Designing a minibinder against a Herbaspirillum immunity protein

The surface covered by the binder was a partly hydrophobic face of β-strands, rimmed by loops and short helices bearing prolines and charged side chains. It belonged to an Immunity protein 52 domain-containing protein from Herbaspirillum. All structures and outcomes here came from prediction rather than measurement, and real binding may differ.

Target sequence: MNIKFPYRSGIESLPSIYEHLKQLWQVAMLLDTIGMPLEDWCPPADTPDNARRNVAFDKNGPSPAAVAIFHEEEKADPSEKFRILGVWNGKEDDGGAVLLHKLSIASNHSRSSFELNSKGVQALEKKENIVQIINTLLEIFPAPFIQVSPPPYATRHAVFEDHPGVGWMLYLPEILTPAQVPEAPELIPVLDKDNKRKGTIVVSVPNETFSVKNKEHVKVANAIEIRLADQDLLPRFSNL

Starting binder: DEEVEETLAMLREVLKDVGMPEEEKEEIAKVRVAMEENPRLYAILYKKMIKVVDKYVEDAEIFERVYRILTR

Predicted complex (target, then binder):
Amino acid sequence: MNIKFPYRSGIESLPSIYEHLKQLWQVAMLLDTIGMPLEDWCPPADTPDNARRNVAFDKNGPSPAAVAIFHEEEKADPSEKFRILGVWNGKEDDGGAVLLHKLSIASNHSRSSFELNSKGVQALEKKENIVQIINTLLEIFPAPFIQVSPPPYATRHAVFEDHPGVGWMLYLPEILTPAQVPEAPELIPVLDKDNKRKGTIVVSVPNETFSVKNKEHVKVANAIEIRLADQDLLPRFSNL
Amino acid sequence: DEEVEETLAMLREVLKDVGMPEEEKEEIAKVRVAMEENPRLYAILYKKMIKVVDKYVEDAEIFERVYRILTR
């Protein structure tokens, strides 16, 4: 299962590595509550055993070891325009996941992006867990939308190149009604701190995990994409 | 191998007016395919790949088209 979005940070300069890594720590804290242990995350290294020697996070934030590792990496290849941080959950096959965050300054030509990429993680196959992740991501990042789909939906099955795909779920900062998108079997409201609607999670398959091998799942997701584009409700990557 | 050639064909079209060497386009296509198979290497290879694209591509629209080809 993959959860991703591009965004614009609006920052004029890069924060410290600690402050940047803390955003990923906030995501990892939620993931710990849904069965992805906080202590499993590790900074990248040349071998699996070397990566697993250091935890990326503890209950108080980014670990001193992870901050030092990323600081040394940045010294070897510095940039003032963007920084990429990634952590791996220490599992090479089924159950493997990566949190990836590219943070770009406002003057840089490329956008910021967040990605949770995983293979065979059962916690990420539950709709309710994905909804919690979306809500947490919206608290941390100014996401213009959030895509949730298993690979290779976004590249091989999504209808449009310049629009996000629905796949399993798509968060939009729009108050959607069933009349606007009758093809969607479920619309989940996303509320702000004042319990007012700020957006909608569009769900293609409400009662099971989305699979690209299921032609009916893909057909429903495609129909929603076409309807949203027809209603001018599907954002363009080129307009971000 | 077939996925590498598909990725490379898309990169050649988007980058046709950019002065990126052919060897760099081929390497980026191989790296993109390798990233999907290994979660541990994903962050390392992603970083290397994006830095190469950033070196040659200054146009925001071209960068985003390349970025979408290389990321899932």
């Amino acid at each position: 299962m993959n959860i991703k979005f591009p965004y614009r940070s609006g920052i004029e300069s890069l924060p410290s590595i600690y402050e940047h890594l803390k955003q990923l720590w906030q995501v990892a804290m939620l993931l710990d509550t849904i069965g992805m242990p906080l202590e499993d995350w590790c900074p990248p290294a040349d071998t699996p055993d070397n990566a697993r020697r250091n935890v990326a996070f503890d209950k108080n934030g980014p670990s001193p070891a992870a901050v030092a590792i990323f600081h040394e990496e940045e010294k070897a290849d510095p940039s003032e325009k963007f920084r990429i941080l990634g952590v791996w959950n220490g599992k090479e096959d089924d159950g493997g996941a990566v949190l990836l965050h590219k943070l770009s300054i406002a003057s840089n030509h490329s956008r910021s992006s967040f990605e949770l990429n995983s293979k065979g993680v059962q916690a990420l196959e539950k709709k309710e867990n994905i909804v919690q992740i979306i809500n947490t991501l919206l608290e941390i990042f100014p996401a213009p939308f959030i895509q949730v789909s298993p690979p290779p939906y976004a590249t091989r099955h999504a209808v449009f190149e310049d629009h996000p795909g629905v796949g399993w779920m798509l968060y939009l900062p729009e108050i959607l009604t069933p009349a606007q998108v009758p093809e969607a079997p479920e619309l989940i409201p996303v509320l702000d701190k004042d319990n007012k609607r700020k957006g909608t999670i569009v769900v293609s398959v409400p009662n099971e995990t989305f699979s690209v091998k299921n032609k009916e799942h893909v057909k429903v997701a495609n129909a929603i994409e076409i309807r949203l584009a027809d209603q001018d409700l599907l954002p363009r990557f080129s307009n971000l | 191998d077939e996925e590498v050639e598909e990725t490379l064909a898309m990169l050649r079209e988007v980058l046709k007016d950019v002065g990126m060497p052919e060897e760099e386009k081929e390497e980026i296509a191989k790296v993109r395919v390798a990233m999907e198979e290994n979660p541990r290497l994903y962050a390392i290879l992603y970083k290397k790949m994006i830095k190469v694209v950033d070196k040659y591509v200054e146009d925001a629209e071209i960068f985003e088209r390349v970025y979408r080809i290389l990321t899932r």

The 72-residue binder laid its third helix across the strands, while its fourth ran past the target's His109 loop. Each trial was compared with the baseline, the best design up to that point.

In the first trial the binder was altered by Y46V, and its predicted grip tightened. Tyr46, on the third helix, had rested against the target's Ile84 and Leu100; valine kept only Leu100. Elsewhere, binder Ala43 reached target Pro44, and binder Glu37 formed a salt bridge with target Lys119. The smaller side chain may have let the helix settle differently. This became the baseline.

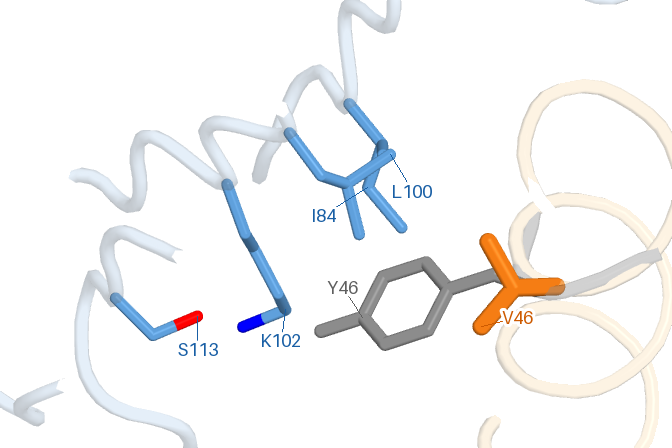
Y46V beside target Ile84 and Leu100, with the old side chain gray, the new one orange and target residues blue. The close-ups each come from a single predicted structure, whose polar contacts are dashed; some don't hold up in repeat predictions, and the text doesn't count them.

Carrying M35K, R40H and Y67E, the binder was predicted to bind better than the baseline. Met35, on the second helix, had lacked a steady partner, whereas lysine paired with target Glu115 and lay along Asn117 and Pro151. His40 kept the arginine's hydrogen bond to the target's Ala45 backbone and nestled among Pro44, Pro48, Ala51 and Trp88. On the fourth helix, Glu67 traded the tyrosine's hydrogen bond to target Ser113 for a salt bridge with Lys102. Any of these could have helped, and all were carried forward.

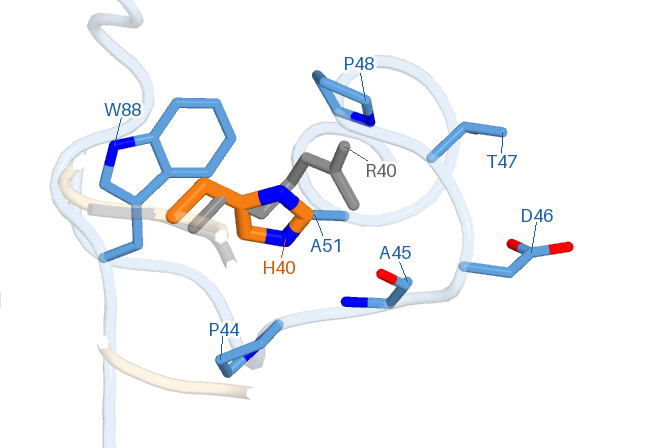
R40H among target Pro44, Ala45, Pro48, Ala51 and Trp88.

The binder with I44Y, D54R and A60E was expected to bind far less avidly. Tyr44 left target Pro44 for Ala45 and Asp46. Arg54 gave up the aspartate's salt bridge to target Lys81, which Glu60 took over, and hydrogen-bonded to Pro78 and Ser79. Binder His40 also lost Pro44 and Ala51, so the new polar contacts may have come at the cost of a snug fit.

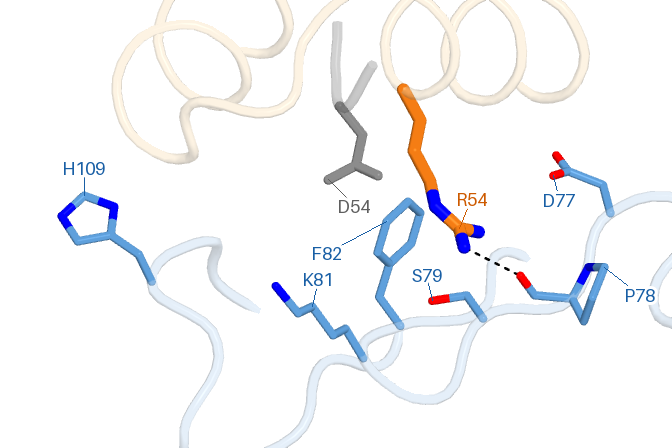
D54R near target Pro78, Ser79, Lys81 and Phe82.

The substitutions E58S, E64D and R72G tightened the modelled grip. Loop position 58 only grazed target His109 either way. Asp64 kept the salt bridge to target Arg111 but lost the glutamate's backbone hydrogen bond. At the binder's C-terminus, Arg72 had bonded to the backbones of target Ala154 and Phe160; glycine instead used its own backbone to engage Lys4. Binder Arg68 also gained a bond to the target's Glu161 backbone, suggesting that the helix end had resettled. This was the new baseline.

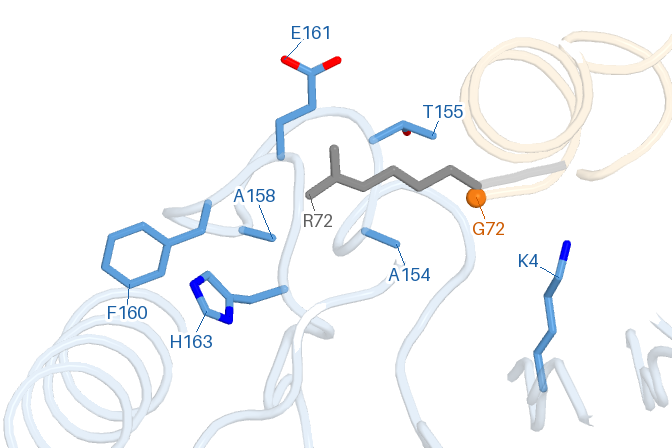
R72G near target Lys4, Ala154 and Phe160.

Carrying D64E, the binder was predicted to bind much like the baseline. Glutamate kept the salt bridge and regained the bond to the target's Arg111 backbone, while binder Asp54 and Arg68 each lost a hydrogen bond. Either acid apparently served, so the preceding gain probably owed more to position 58 or 72. Asp64 stayed.

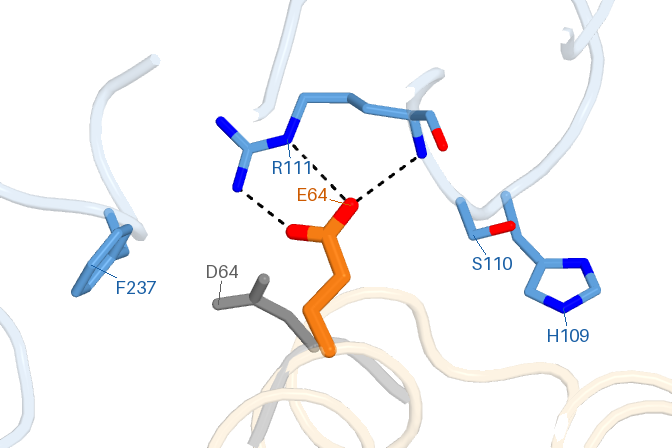
D64E beside target Ser110 and Arg111.

With K35N, A43D and E67D, the binder was expected to bind far less avidly. Asn35 hydrogen-bonded to target Asn117 but could not replace the salt bridge to Glu115, and the shorter Asp67 lost target Lys102. Asp43 put a carboxylate against target Gly86 and Val98, where shedding its water was probably costly. The separate effects could not be untangled.

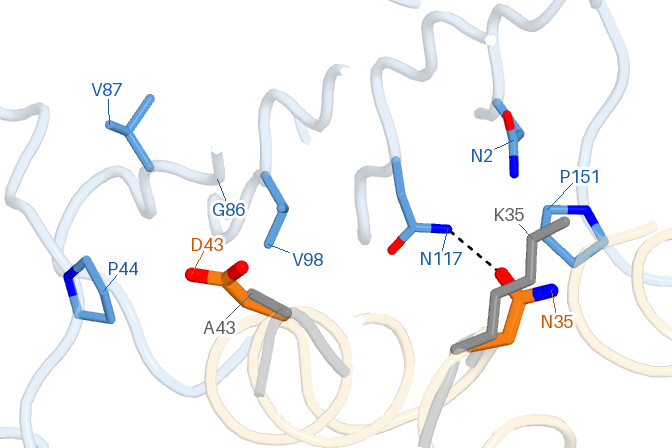
K35N and A43D near target Gly86, Val98, Asn117 and Pro151.

Next the binder was altered by K35L, Y42M and F63K, and its computed grip loosened. Leu35 lost the salt bridge and merely brushed target Asn117. Met42 covered the same strand residues as tyrosine but had no hydroxyl to offer target Glu115, which was thus left without either polar partner. Lys63 gave up the phenylalanine's seat against target His109 and Ser110.

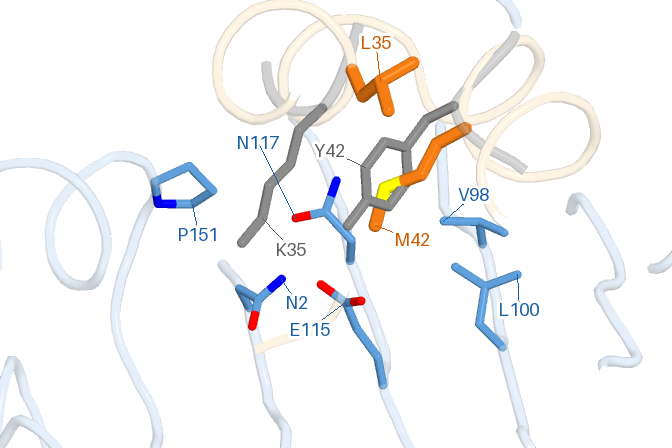
Y42M and K35L over target Val98, Leu100, Glu115 and Asn117.

Carrying E6S, V46I and R68L, the binder fared far worse in predicted binding. Ser6, on the first helix, lost the salt bridge to target Arg156. Leu68 still touched target Phe237 but could not hydrogen-bond to the Glu161 backbone. Ile46 met target Leu100 just as valine had, making the lost polar links the more visible explanation.

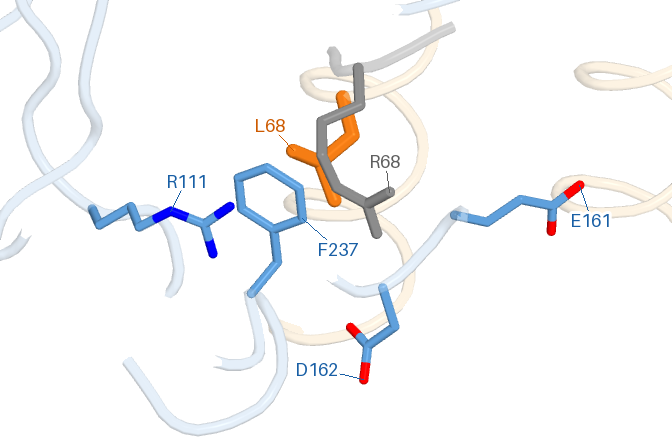
R68L near target Glu161 and Phe237.

The binder with H40Y, A43V and R68N was expected to bind far less avidly. Tyr40 kept the target's Ala45, Pro48 and Trp88 and added Thr47, but lost Pro44 and Ala51. Val43 reached target Gly86 as well as Val98, while Asn68 lost Glu161 and scarcely reached Phe237. The binder's C-terminus also let go of target Lys4, so the damage may have involved both regions.

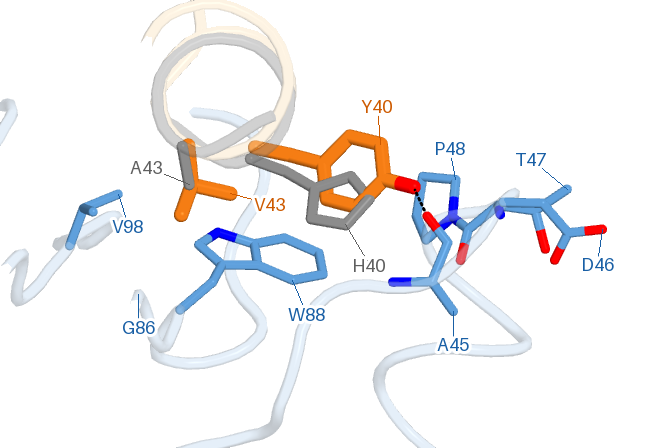
H40Y and A43V near target Ala45, Thr47, Pro48, Trp88 and Val98.

The single substitution H40I greatly loosened the predicted grip. Isoleucine touched only target Trp88, giving up Pro44, Pro48, Ala51 and the Ala45 hydrogen bond. Hydrophobicity alone evidently did not suffice here; the site seemed to suit a flat ring that could also donate a hydrogen bond.

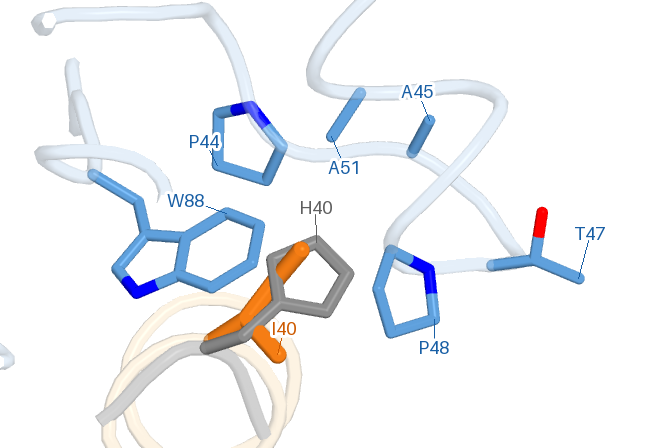
H40I among target Pro44, Ala45, Pro48, Ala51 and Trp88.

Carrying R65G, the binder was predicted to bind far worse. Arg65, on the fourth helix, had formed a salt bridge with target Glu161, and glycine made no lasting contact. Binder Arg68 and Thr71 also lost hydrogen bonds to target Glu161 and Lys4, respectively. Beyond removing a charge, glycine may have made the helix end more flexible.

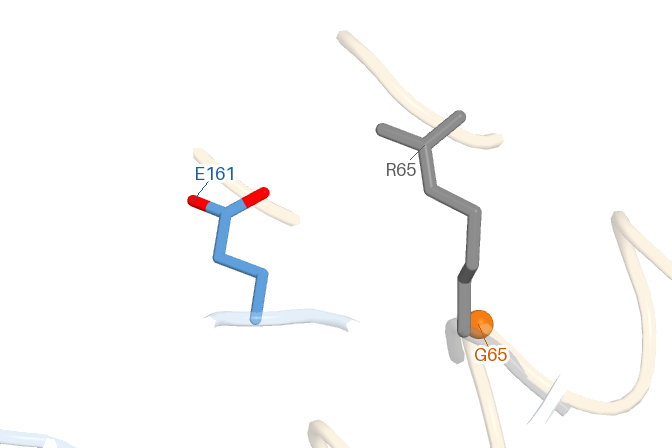
R65G near target Glu161.

The binder with E37R, V46Y and V66A was expected to bind about as avidly as the baseline, and was not adopted. Position 37 only skimmed target Glu92 and Lys119 with either charge, and position 66 had no steady contact. Tyr46 regained target Ile84 and hydrogen-bonded to Ser113. Valine's earlier advantage may therefore have depended on context, or been offset by the accompanying substitutions.

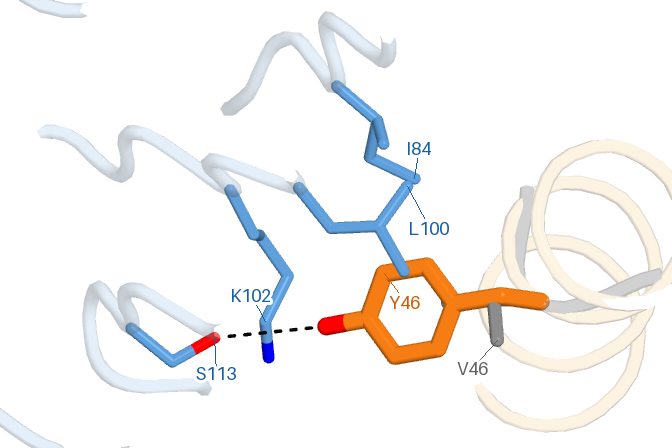
V46Y near target Ile84, Leu100 and Ser113.

The binder was then altered by R32K, P39Y and R65W, and its modelled grip became far looser. Lys32, on the second helix, lost target Thr155, and Trp65 lost Glu161. Pro39 had sat against target Gly96 and Ala97; tyrosine spread further, to Trp88, Val98, Asn117 and Ser118. But the binder shifted position, breaking the links from its Glu6 to target Arg156 and its Lys35 to target Asn117. The bulky ring may have bought local contact at the expense of overall fit.

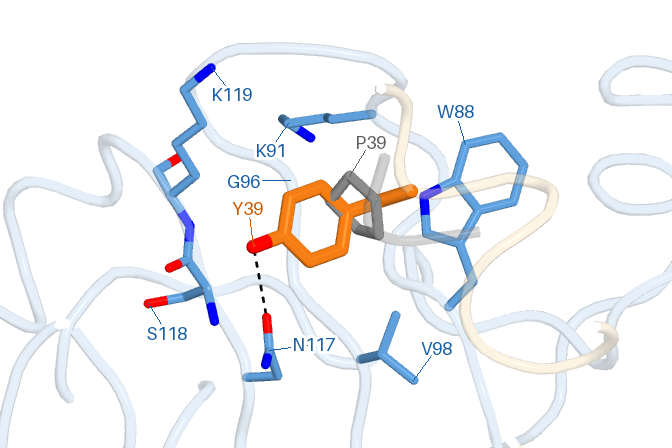
P39Y near target Trp88, Gly96, Val98, Asn117 and Ser118.

Carrying H40Y, S58E and D64E, the binder was predicted to bind worse. Tyr40 again exchanged target Pro44 and Ala51 for Thr47, and binder Ile44 also lost Pro44. Glu58 remained marginal beside target His109, and Glu64 held Arg111. Since D64E alone had been neutral, suspicion fell on the larger ring at 40, though Glu58 could not be cleared.

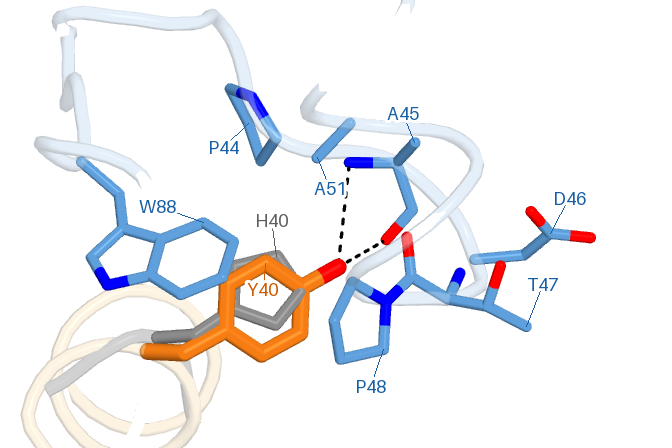
H40Y among target Pro44, Ala45, Thr47, Pro48 and Trp88.

With E6D, K35N and A43D, the binder was expected to bind far less avidly. Asp6 preserved the salt bridge to target Arg156, but Asn35 had no steady partner. Asp43 again sat against target Gly86 and Val98, and binder His40 lost target Pro44. K35N and A43D had now accompanied a large predicted loss twice, although neither was tested alone.

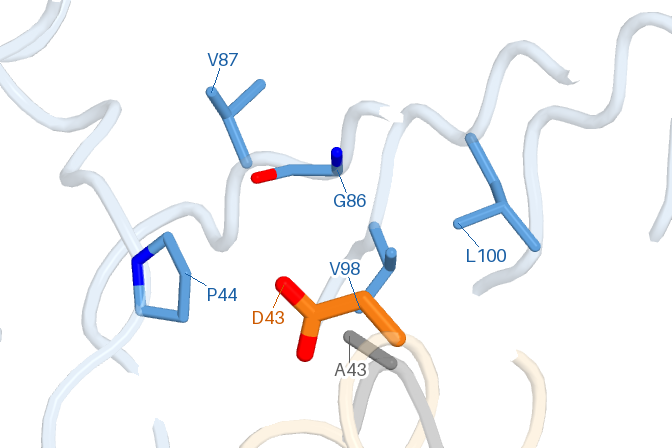
A43D near target Pro44, Gly86 and Val98.

The best design overall came from the fourth trial and carried M35K, R40H, Y46V, E58S, E64D, Y67E and R72G. It was predicted to bind far better than the starting design, with a confidently modelled interface.

Final binder: DEEVEETLAMLREVLKDVGMPEEEKEEIAKVRVAKEENPHLYAILVKKMIKVVDKYVSDAEIFDRVERILTG

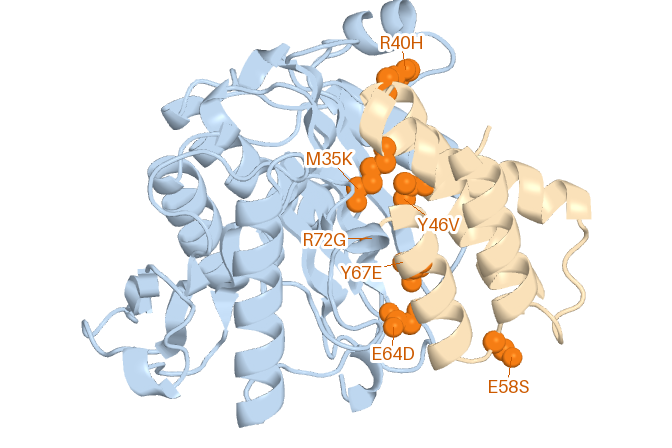
The final complex, with the target pale blue, the binder pale orange and side chains that differ from the start as orange spheres.

Across the target's strands, the predictions favored a close, largely nonpolar fit: binder Pro39 against Gly96, Ala43 on Val98, Val46 on Leu100, and Tyr42 covering both Val98 and Leu100 while bonding to Glu115. Position 46 could also accommodate tyrosine. Beside the strands, they favored histidine at 40, between the target's prolines and Trp88. Binder Ile50, Lys47 and Lys51 were never varied, but covered target Phe82 and Ile84, with the lysines pairing to Glu73 and Asp77.

Around this center, the predictions favored complementary charges with enough reach: binder Lys35 for target Glu115, Glu67 for Lys102, Arg65 and Arg68 for Glu161, and acids at 6 and 64 for Arg156 and Arg111. The clearest things to avoid, shown by single substitutions, were isoleucine at 40 and glycine at 65. Evidence from combined substitutions also argued against an acid at 43, bulky rings at 39, 40 or 44, and side chains too short or uncharged to keep the salt bridges.